The target is Bowman-Birk type proteinase inhibitor A4 from Hyacinthus orientalis.

Target sequence: WPPVEGRPSCKRCGACTRMWPPEANRCVCDDIVPQCHEGCSKCEKVDTRSGKPLYQCQSFEYYNCAA

Starting nanobody, numbered sequentially along the chain: QVQLVESGGGLVQAGGSLRLSCAASGRTDSIYMMGWYRQAPGKQRELVAAITTRDIAVYGDFVKGRFTISRGNAKNTVYLQMNSLSVEDTAVYYCAAIDITGRGTVVLSDDSVDYWGQGTQVTVSS

A model of the two together, with the target as the first chain:
């Protein structure tokens, strides 16, 4: 797994694996953002009715989740 | 409540393929994730693959691209396509479902599973 220090932040993690060690955990990030982070394997546009293009990462990735 | 029924297990030669199916019935509208865990004799039950209602999949590290989880049209069925099987894949494979419990993060551990199937034996011969 990649180093913890370089991981993207996620404000709301929806689901996470439970691996040993904990640094091996991957999560789904529920954040809706103007642009997915570069490590996102599946970035999908979200229909928000705002007309503004927003996206959500639709893959399990290595994040630093907020508490 | 929710009942999970597995099928597709059996005996297969190393290098072969199997496809497991799991159908959920009952009050399935609150299921957030479905997936597969396996347990070999003398080992702890471990995650093989899981998929969310948004079709987001995760795999155990030992899978190494050999297995694919997918959902059926009605979202009540999950499939596990297992390719390139080896003797180390011999185990009982359990279908699992996790119910949505609120706004928190869902943790994919065996103690977070709300519903288990009966298990289906997969045996890989050399």
């Amino acid at each position: 797994w990649p180093p913890v220090e370089g991981r993207p932040s996620c404000k709301r993690c929806g689901a996470c694996t439970r691996m040993w060690p904990p640094e091996a955990n991957r999560c789904v990030c529920d954040d809706i953002v103007p642009q997915c982070h570069e490590g996102c394997s599946k970035c999908e546009k979200v229909d928000t009715r705002s007309g503004k293009p927003l996206y959500q990462c639709q893959s399990f990735e290595y994040y630093n989740c907020a508490a | 409540q929710v009942q999970l029924v597995e099928s597709g297990g059996g005996l297969v030669q190393a290098g072969g393929s199997l496809r497991l199916s799991c159908a959920a019935s009952g009050r399935t509208d609150s299921i957030y994730m479905m997936g597969w865990y396996r347990q070999a004799p003398g080992k702890q039950r471990e995650l093989v693959a899981a998929i969310t209602t948004r079709d987001i999949a995760v795999y155990g590290d030992f899978v190494k691209g050999r297995f694919t989880i997918s959902r059926g049209n009605a979202k009540n069925t999950v499939y596990l396509q297992m390719n390139s099987l080896s003797v180390e894949d011999t185990a009982v494979y359990y279908c699992a479902a996790i119910d949505i419990t609120g706004r928190g993060t869902v943790v994919l551990s065996d103690d977070s599973v709300d519903y288990w199937g009966q298990g289906t034996q997969v045996t890989v011969s050399s």

All structures and binding outcomes here are computed predictions, and none has been measured.

## Round 1: Thr105Val

In a word, the predicted effect of Thr105Val in CDR3 is worse. Valine replaces a hydroxyl with a methyl group, but neither version is placed reliably on the target, so contacts cannot explain the drop. The starting design remains the baseline.

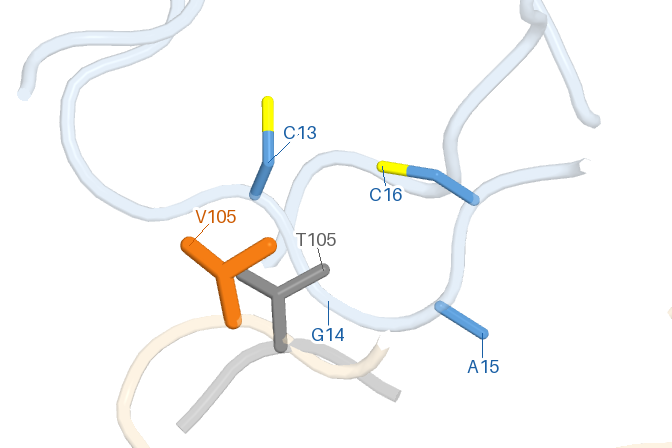
Thr105Val, with the old side chain in gray, the new one in orange and target residues Cys13 to Cys16 in blue. These views use one predicted model apiece and draw its polar contacts as dashes; the text counts only contacts that most of the models share.

## Round 2: Val58Glu

After Val58Glu in CDR2, predicted affinity is higher. The binder now has a well-defined position, with Glu58 packing against target Thr17 and Phe60 and forming a salt bridge with target Arg26. Pairing with that positive charge, which valine cannot do, plausibly anchors the complex. The mutation joins the baseline.

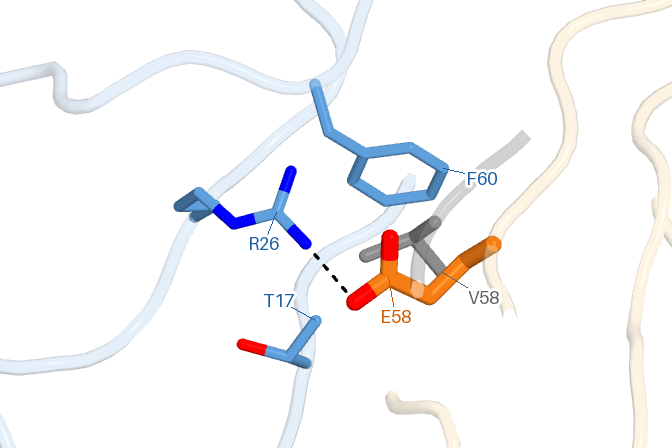
Val58Glu beside target Thr17, Arg26 and Phe60.

## Round 3: Thr105Pro

The binder carrying Thr105Pro in CDR3 falls far short of the baseline in predicted binding. Thr105 hydrogen-bonds to the backbone of target Cys13 and rests against target Cys13, Ala15 and Cys16. Proline removes the hydroxyl and constrains the loop, which this baseline apparently cannot absorb: no dependable binding mode remains. Threonine is retained.

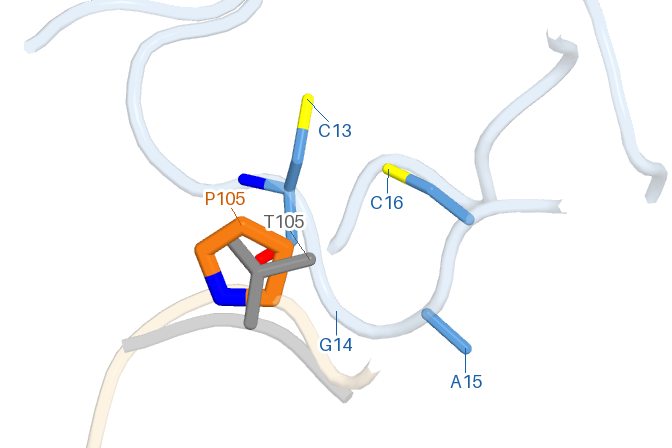
Thr105Pro beside target Cys13 to Cys16.

## Round 4: Thr52Ile and Val107Tyr

It would seem that Thr52Ile in CDR2 and Val107Tyr in CDR3 leave predicted affinity much higher. Thr52 only grazes target Val28, whereas Ile52 sits against both Ala15 and Val28, a nonpolar patch suited to its hydrocarbon side chain. Tyr107 keeps valine's contact with target Arg18 and also reaches target Cys16.

Binder Tyr32, Val106 and Leu108 lose packing against target Gly14, Ala15 and Thr17, respectively. The larger side chains probably more than compensate, though their contributions cannot be separated. Both are carried forward.

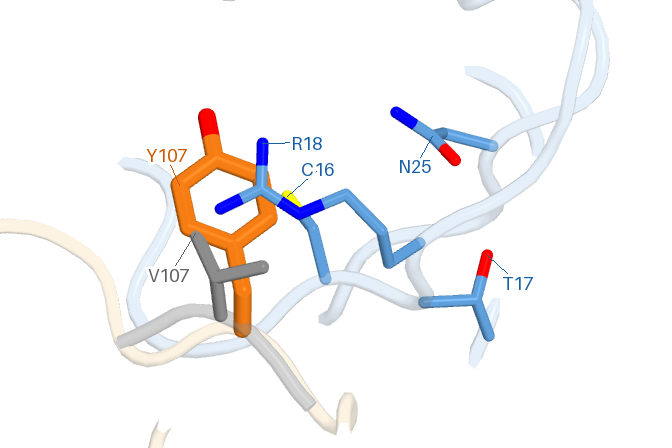
Val107Tyr beside target Cys16, Thr17, Arg18 and Asn25.

## Round 5: Ile56Val and Thr105Pro

With Ile56Val in CDR2 and Thr105Pro in CDR3, predicted binding holds about level. The shorter Val56 still meets target Val28, Gln58, Ser59 and Phe60. Pro105 lies against target Cys13 and Cys16, giving up threonine's hydrogen bond and its contact with target Ala15.

Binder Tyr32 gains contact with target Gly14 and a hydrogen bond to the target's Ala15 backbone. Binder Leu108 adds packing against target Cys16, while binder Tyr107 loses target Arg18. These changes may offset one another, and neither mutation is adopted.

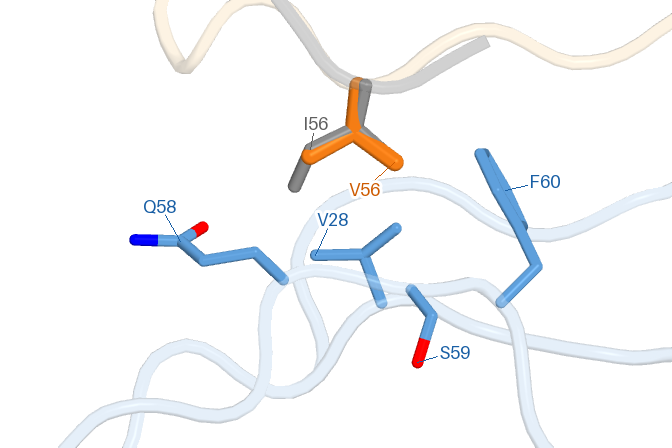
Ile56Val beside target Val28, Gln58, Ser59 and Phe60.

## Round 6: Tyr107Trp and Ser109Trp

The short verdict on Tyr107Trp and Ser109Trp, both in CDR3, is far worse predicted binding. Trp107 keeps target Cys16 and Arg18 and adds Thr17, while Trp109, like serine, lies against target Arg18.

Elsewhere, binder Tyr32 shifts from target Ala15 to Gly14, and binder Ile56 loses target Ser59. The binder's Gly104 backbone gains a hydrogen bond to target Arg12, and its Val106 meets target Ala15. Two bulky rings may crowd the loop, but the contacts do not clearly explain the loss. The baseline stands.

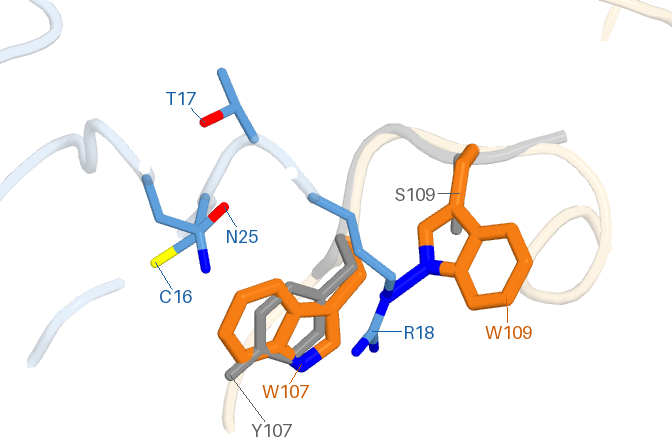
Tyr107Trp and Ser109Trp beside target Cys16, Thr17, Arg18 and Asn25.

## Round 7: Ile56Leu and Tyr107Leu

After Ile56Leu in CDR2 and Tyr107Leu in CDR3, modelled affinity is much lower. In the baseline, Ile56 fits against target Val28, Gln58, Ser59 and Phe60, and Tyr107 against target Cys16 and Arg18. The variant cannot be placed with confidence. Altered branching at 56, the missing aromatic ring at 107, or both could be responsible, and both mutations are dropped.

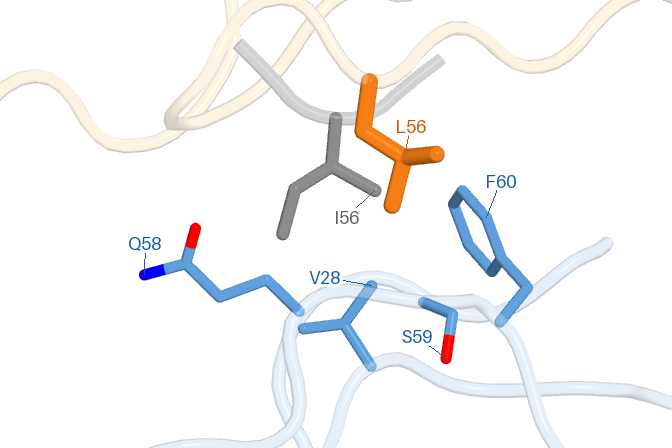
Ile56Leu beside target Val28, Gln58, Ser59 and Phe60.

## Round 8: Thr105Pro and Ser109Gly

Carrying Thr105Pro and Ser109Gly in CDR3, the binder is predicted to outperform the baseline. Pro105 again forgoes the hydrogen bond and rests against target Cys13 and Cys16, and binder Tyr32 again bonds to the backbone of target Ala15. Gly109 gives up most of serine's contact with target Arg18, which now forms a salt bridge with binder Asp111.

Glycine may make room for that charge pair, although it is not tested alone. Proline's differing results suggest that its effect depends on the surrounding sequence. Both mutations enter the baseline.

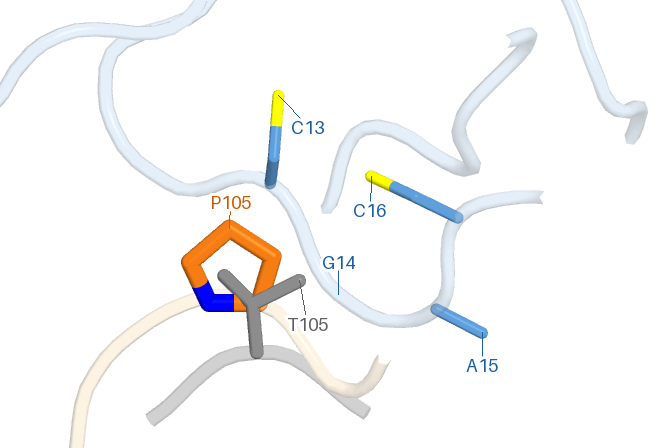
Thr105Pro with target Cys13, Gly14, Ala15 and Cys16.

## Round 9: Asp99Leu and Val106Thr

Asp99Leu and Val106Thr in CDR3 appear to leave computed affinity about where it was. Position 99 has no persistent target contact either way. Position 106 hydrogen-bonds to target Gly14 and Cys16 from backbone to backbone, which likely explains why the similarly shaped threonine is tolerated. The baseline is unchanged.

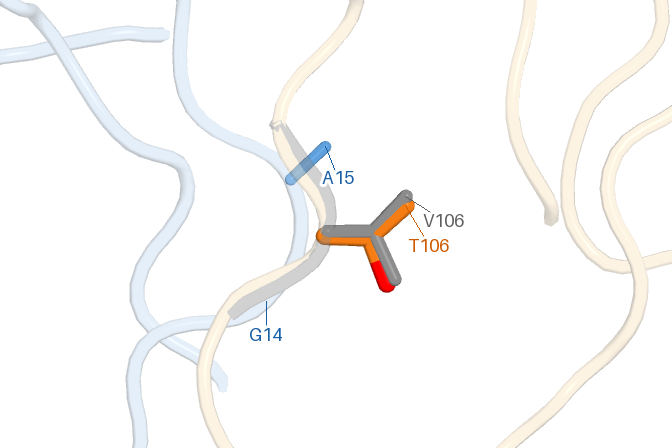
Val106Thr beside target Gly14 and Ala15.

## Round 10: Asp111Tyr

For Asp111Tyr in CDR3, the prediction is that binding worsens sharply. Tyrosine lies against target Arg18 and hydrogen-bonds to it, but the salt bridge is gone, and binder Ile52 loses target Ala15. A neutral ring seems a poor substitute for a negative charge here. Asp111 stays.

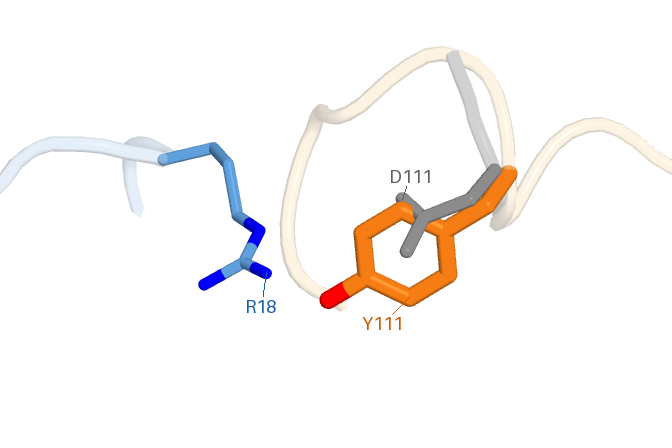
Asp111Tyr beside target Arg18.

## Round 11: Arg54Leu

Summed up in a word, the prediction for Arg54Leu in CDR2 is neutral. Arg54 forms a salt bridge with target Asp30, leans on target Gln56, and hydrogen-bonds to target Gln58 and the Cys57 backbone. Leucine merely brushes the two glutamines. The contacts do not explain why so little changes, though polar bonds can gain little over bonds to water. The baseline keeps arginine.

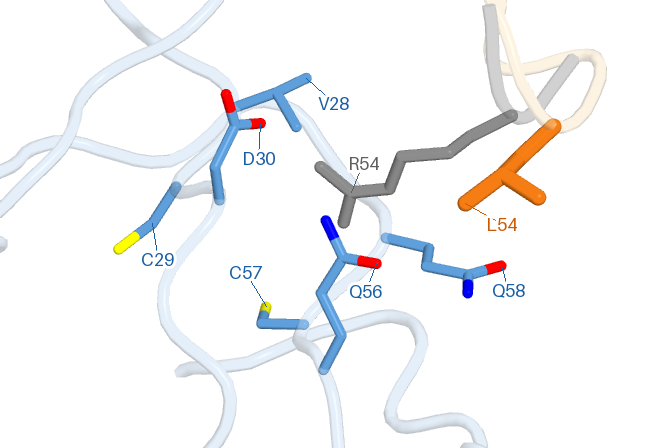
Arg54Leu beside target Asp30, Gln56, Cys57 and Gln58.

## Round 12: Glu58Asp and Leu108Val

After Glu58Asp in CDR2 and Leu108Val in CDR3, expected affinity is far lower. In the baseline, binder Glu58 reaches target Thr17, Arg26 and Phe60, while binder Leu108 covers target Ala15 and Phe60 and pairs backbones with target Cys16. With both side chains shortened, no reliable complex emerges. Charge and hydrophobic character are preserved, so lost reach at either site is a plausible cause. Neither mutation is kept.

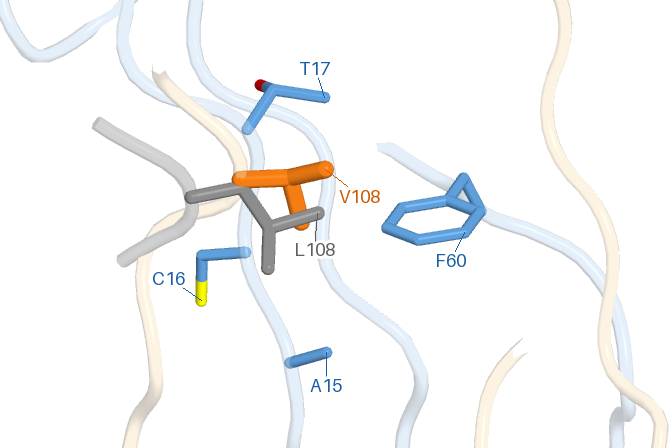
Leu108Val beside target Ala15, Cys16, Thr17 and Phe60.

## Round 13: Ile100Arg and Leu108Ile

It would seem that Ile100Arg and Leu108Ile in CDR3 leave predicted affinity roughly unchanged. Ile100 has no lasting target contact, whereas Arg100 forms a salt bridge with target Asp30 and a hydrogen bond to the backbone of target Cys13. Ile108 retains target Phe60 and the backbone bond to Cys16.

Binder Tyr32 gains target Gly14, and binder Ser112 hydrogen-bonds to target Arg18. However, binder positions 52 and 108 both lose target Ala15, which may cancel the gains. The baseline stands.

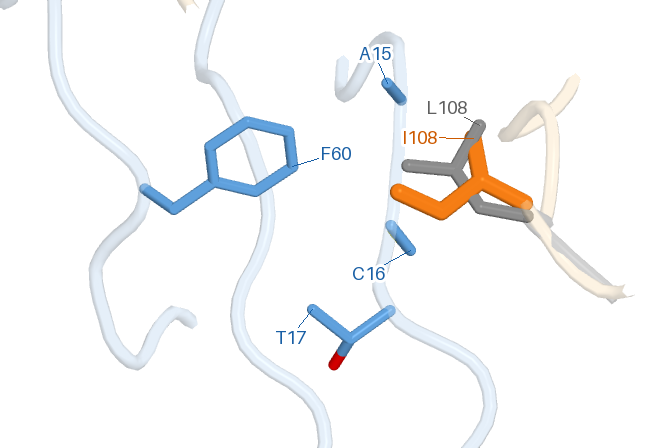
Leu108Ile beside target Ala15, Cys16, Thr17 and Phe60.

## Round 14: Arg54Leu and Glu58Trp

With Arg54Leu and Glu58Trp in CDR2, modelled binding worsens greatly. Leu54 again sheds arginine's polar bonds. Trp58 spreads over target Thr17, Met19, Arg26 and Phe60 but cannot form glutamate's salt bridge. Binder Ile52 loses target Val28, while binder Tyr107, Leu108 and Ser112 add contacts with target Trp1, Cys16 and Arg18, respectively.

Since Arg54Leu alone is neutral on this baseline, Glu58Trp is the likelier cause, through lost charge or added bulk. Both are discarded.

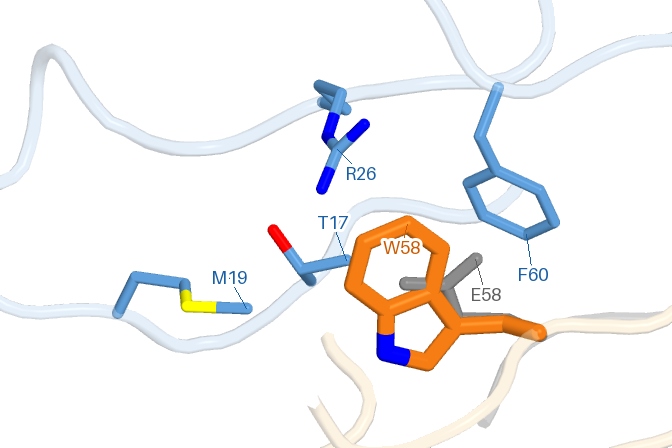
Glu58Trp beside target Thr17, Met19, Arg26 and Phe60.

## Round 15: Ile56Gln and Asp111Trp

The binder with Ile56Gln in CDR2 and Asp111Trp in CDR3 is predicted to underperform the baseline by a wide margin. Glutamine puts a polar amide where isoleucine meets target Val28, Gln58 and Phe60, and tryptophan removes the charge paired with target Arg18. Either could hurt, but the variant's placement is too uncertain to tell. Neither is carried forward.

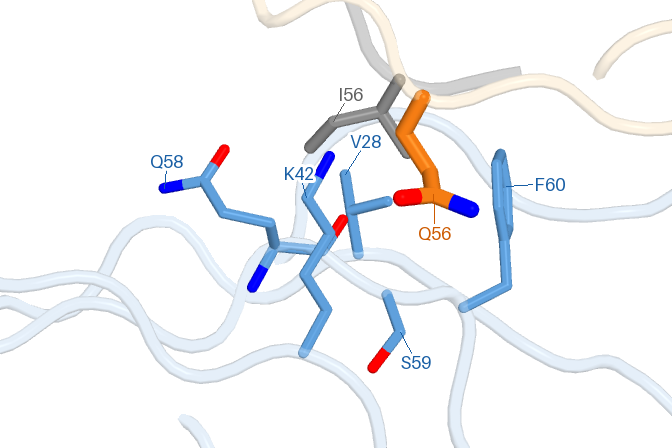
Ile56Gln beside target Val28, Lys42, Gln58, Ser59 and Phe60.

## Round 16: Gly109Tyr

After Gly109Tyr in CDR3, predicted affinity is much lower. Tyrosine presses against target Arg18, which glycine scarcely reaches, and binder Asp111 loses its salt bridge to that residue. Binder Ile52 also loses target Ala15, while binder Tyr32 gains target Gly14. The ring probably displaces a more valuable charge pair, and Gly109 stays.

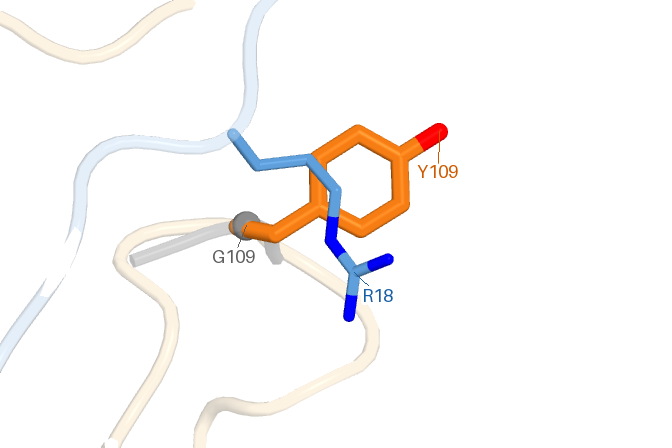
Gly109Tyr beside target Arg18.

## The resulting design

The best design comes from round 8 and carries Thr52Ile, Val58Glu, Thr105Pro, Val107Tyr and Ser109Gly. Its interface is confidently modelled, and it is predicted to bind far better than the start.

Final sequence: QVQLVESGGGLVQAGGSLRLSCAASGRTDSIYMMGWYRQAPGKQRELVAAIITRDIAEYGDFVKGRFTISRGNAKNTVYLQMNSLSVEDTAVYYCAAIDITGRGPVYLGDDSVDYWGQGTQVTVSS

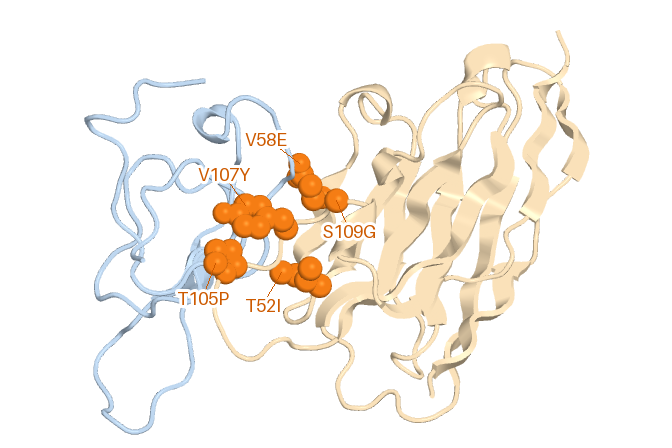
The final complex, with the target in pale blue, the binder in pale orange and side chains that differ from the start as orange spheres.

## What the target wants

The predictions favor acidic partners for two target arginines: binder Glu58 for Arg26 and binder Asp111 for Arg18. Glycine at binder position 109 seems to leave room for the second pair.

They also favor close nonpolar packing, with binder Ile52, Ile56 and Leu108 covering target Ala15, Val28 and Phe60. In CDR3, the backbones of 106 and 108 pair with the target's Gly14 to Cys16 stretch, supported by binder Tyr32, Tyr107 and, in this sequence context, Pro105. Binder positions 54, 99 and 100 appear tolerant of the substitutions tried, even when a salt bridge to target Asp30 is lost or gained.

The predictions argue against large aromatics at binder positions 58, 109 and 111, even where they add contacts. Shortening 58 and 108 together, leucine or glutamine at 56, and leucine or tryptophan at 107 also look unfavorable, though that evidence comes only from paired mutations.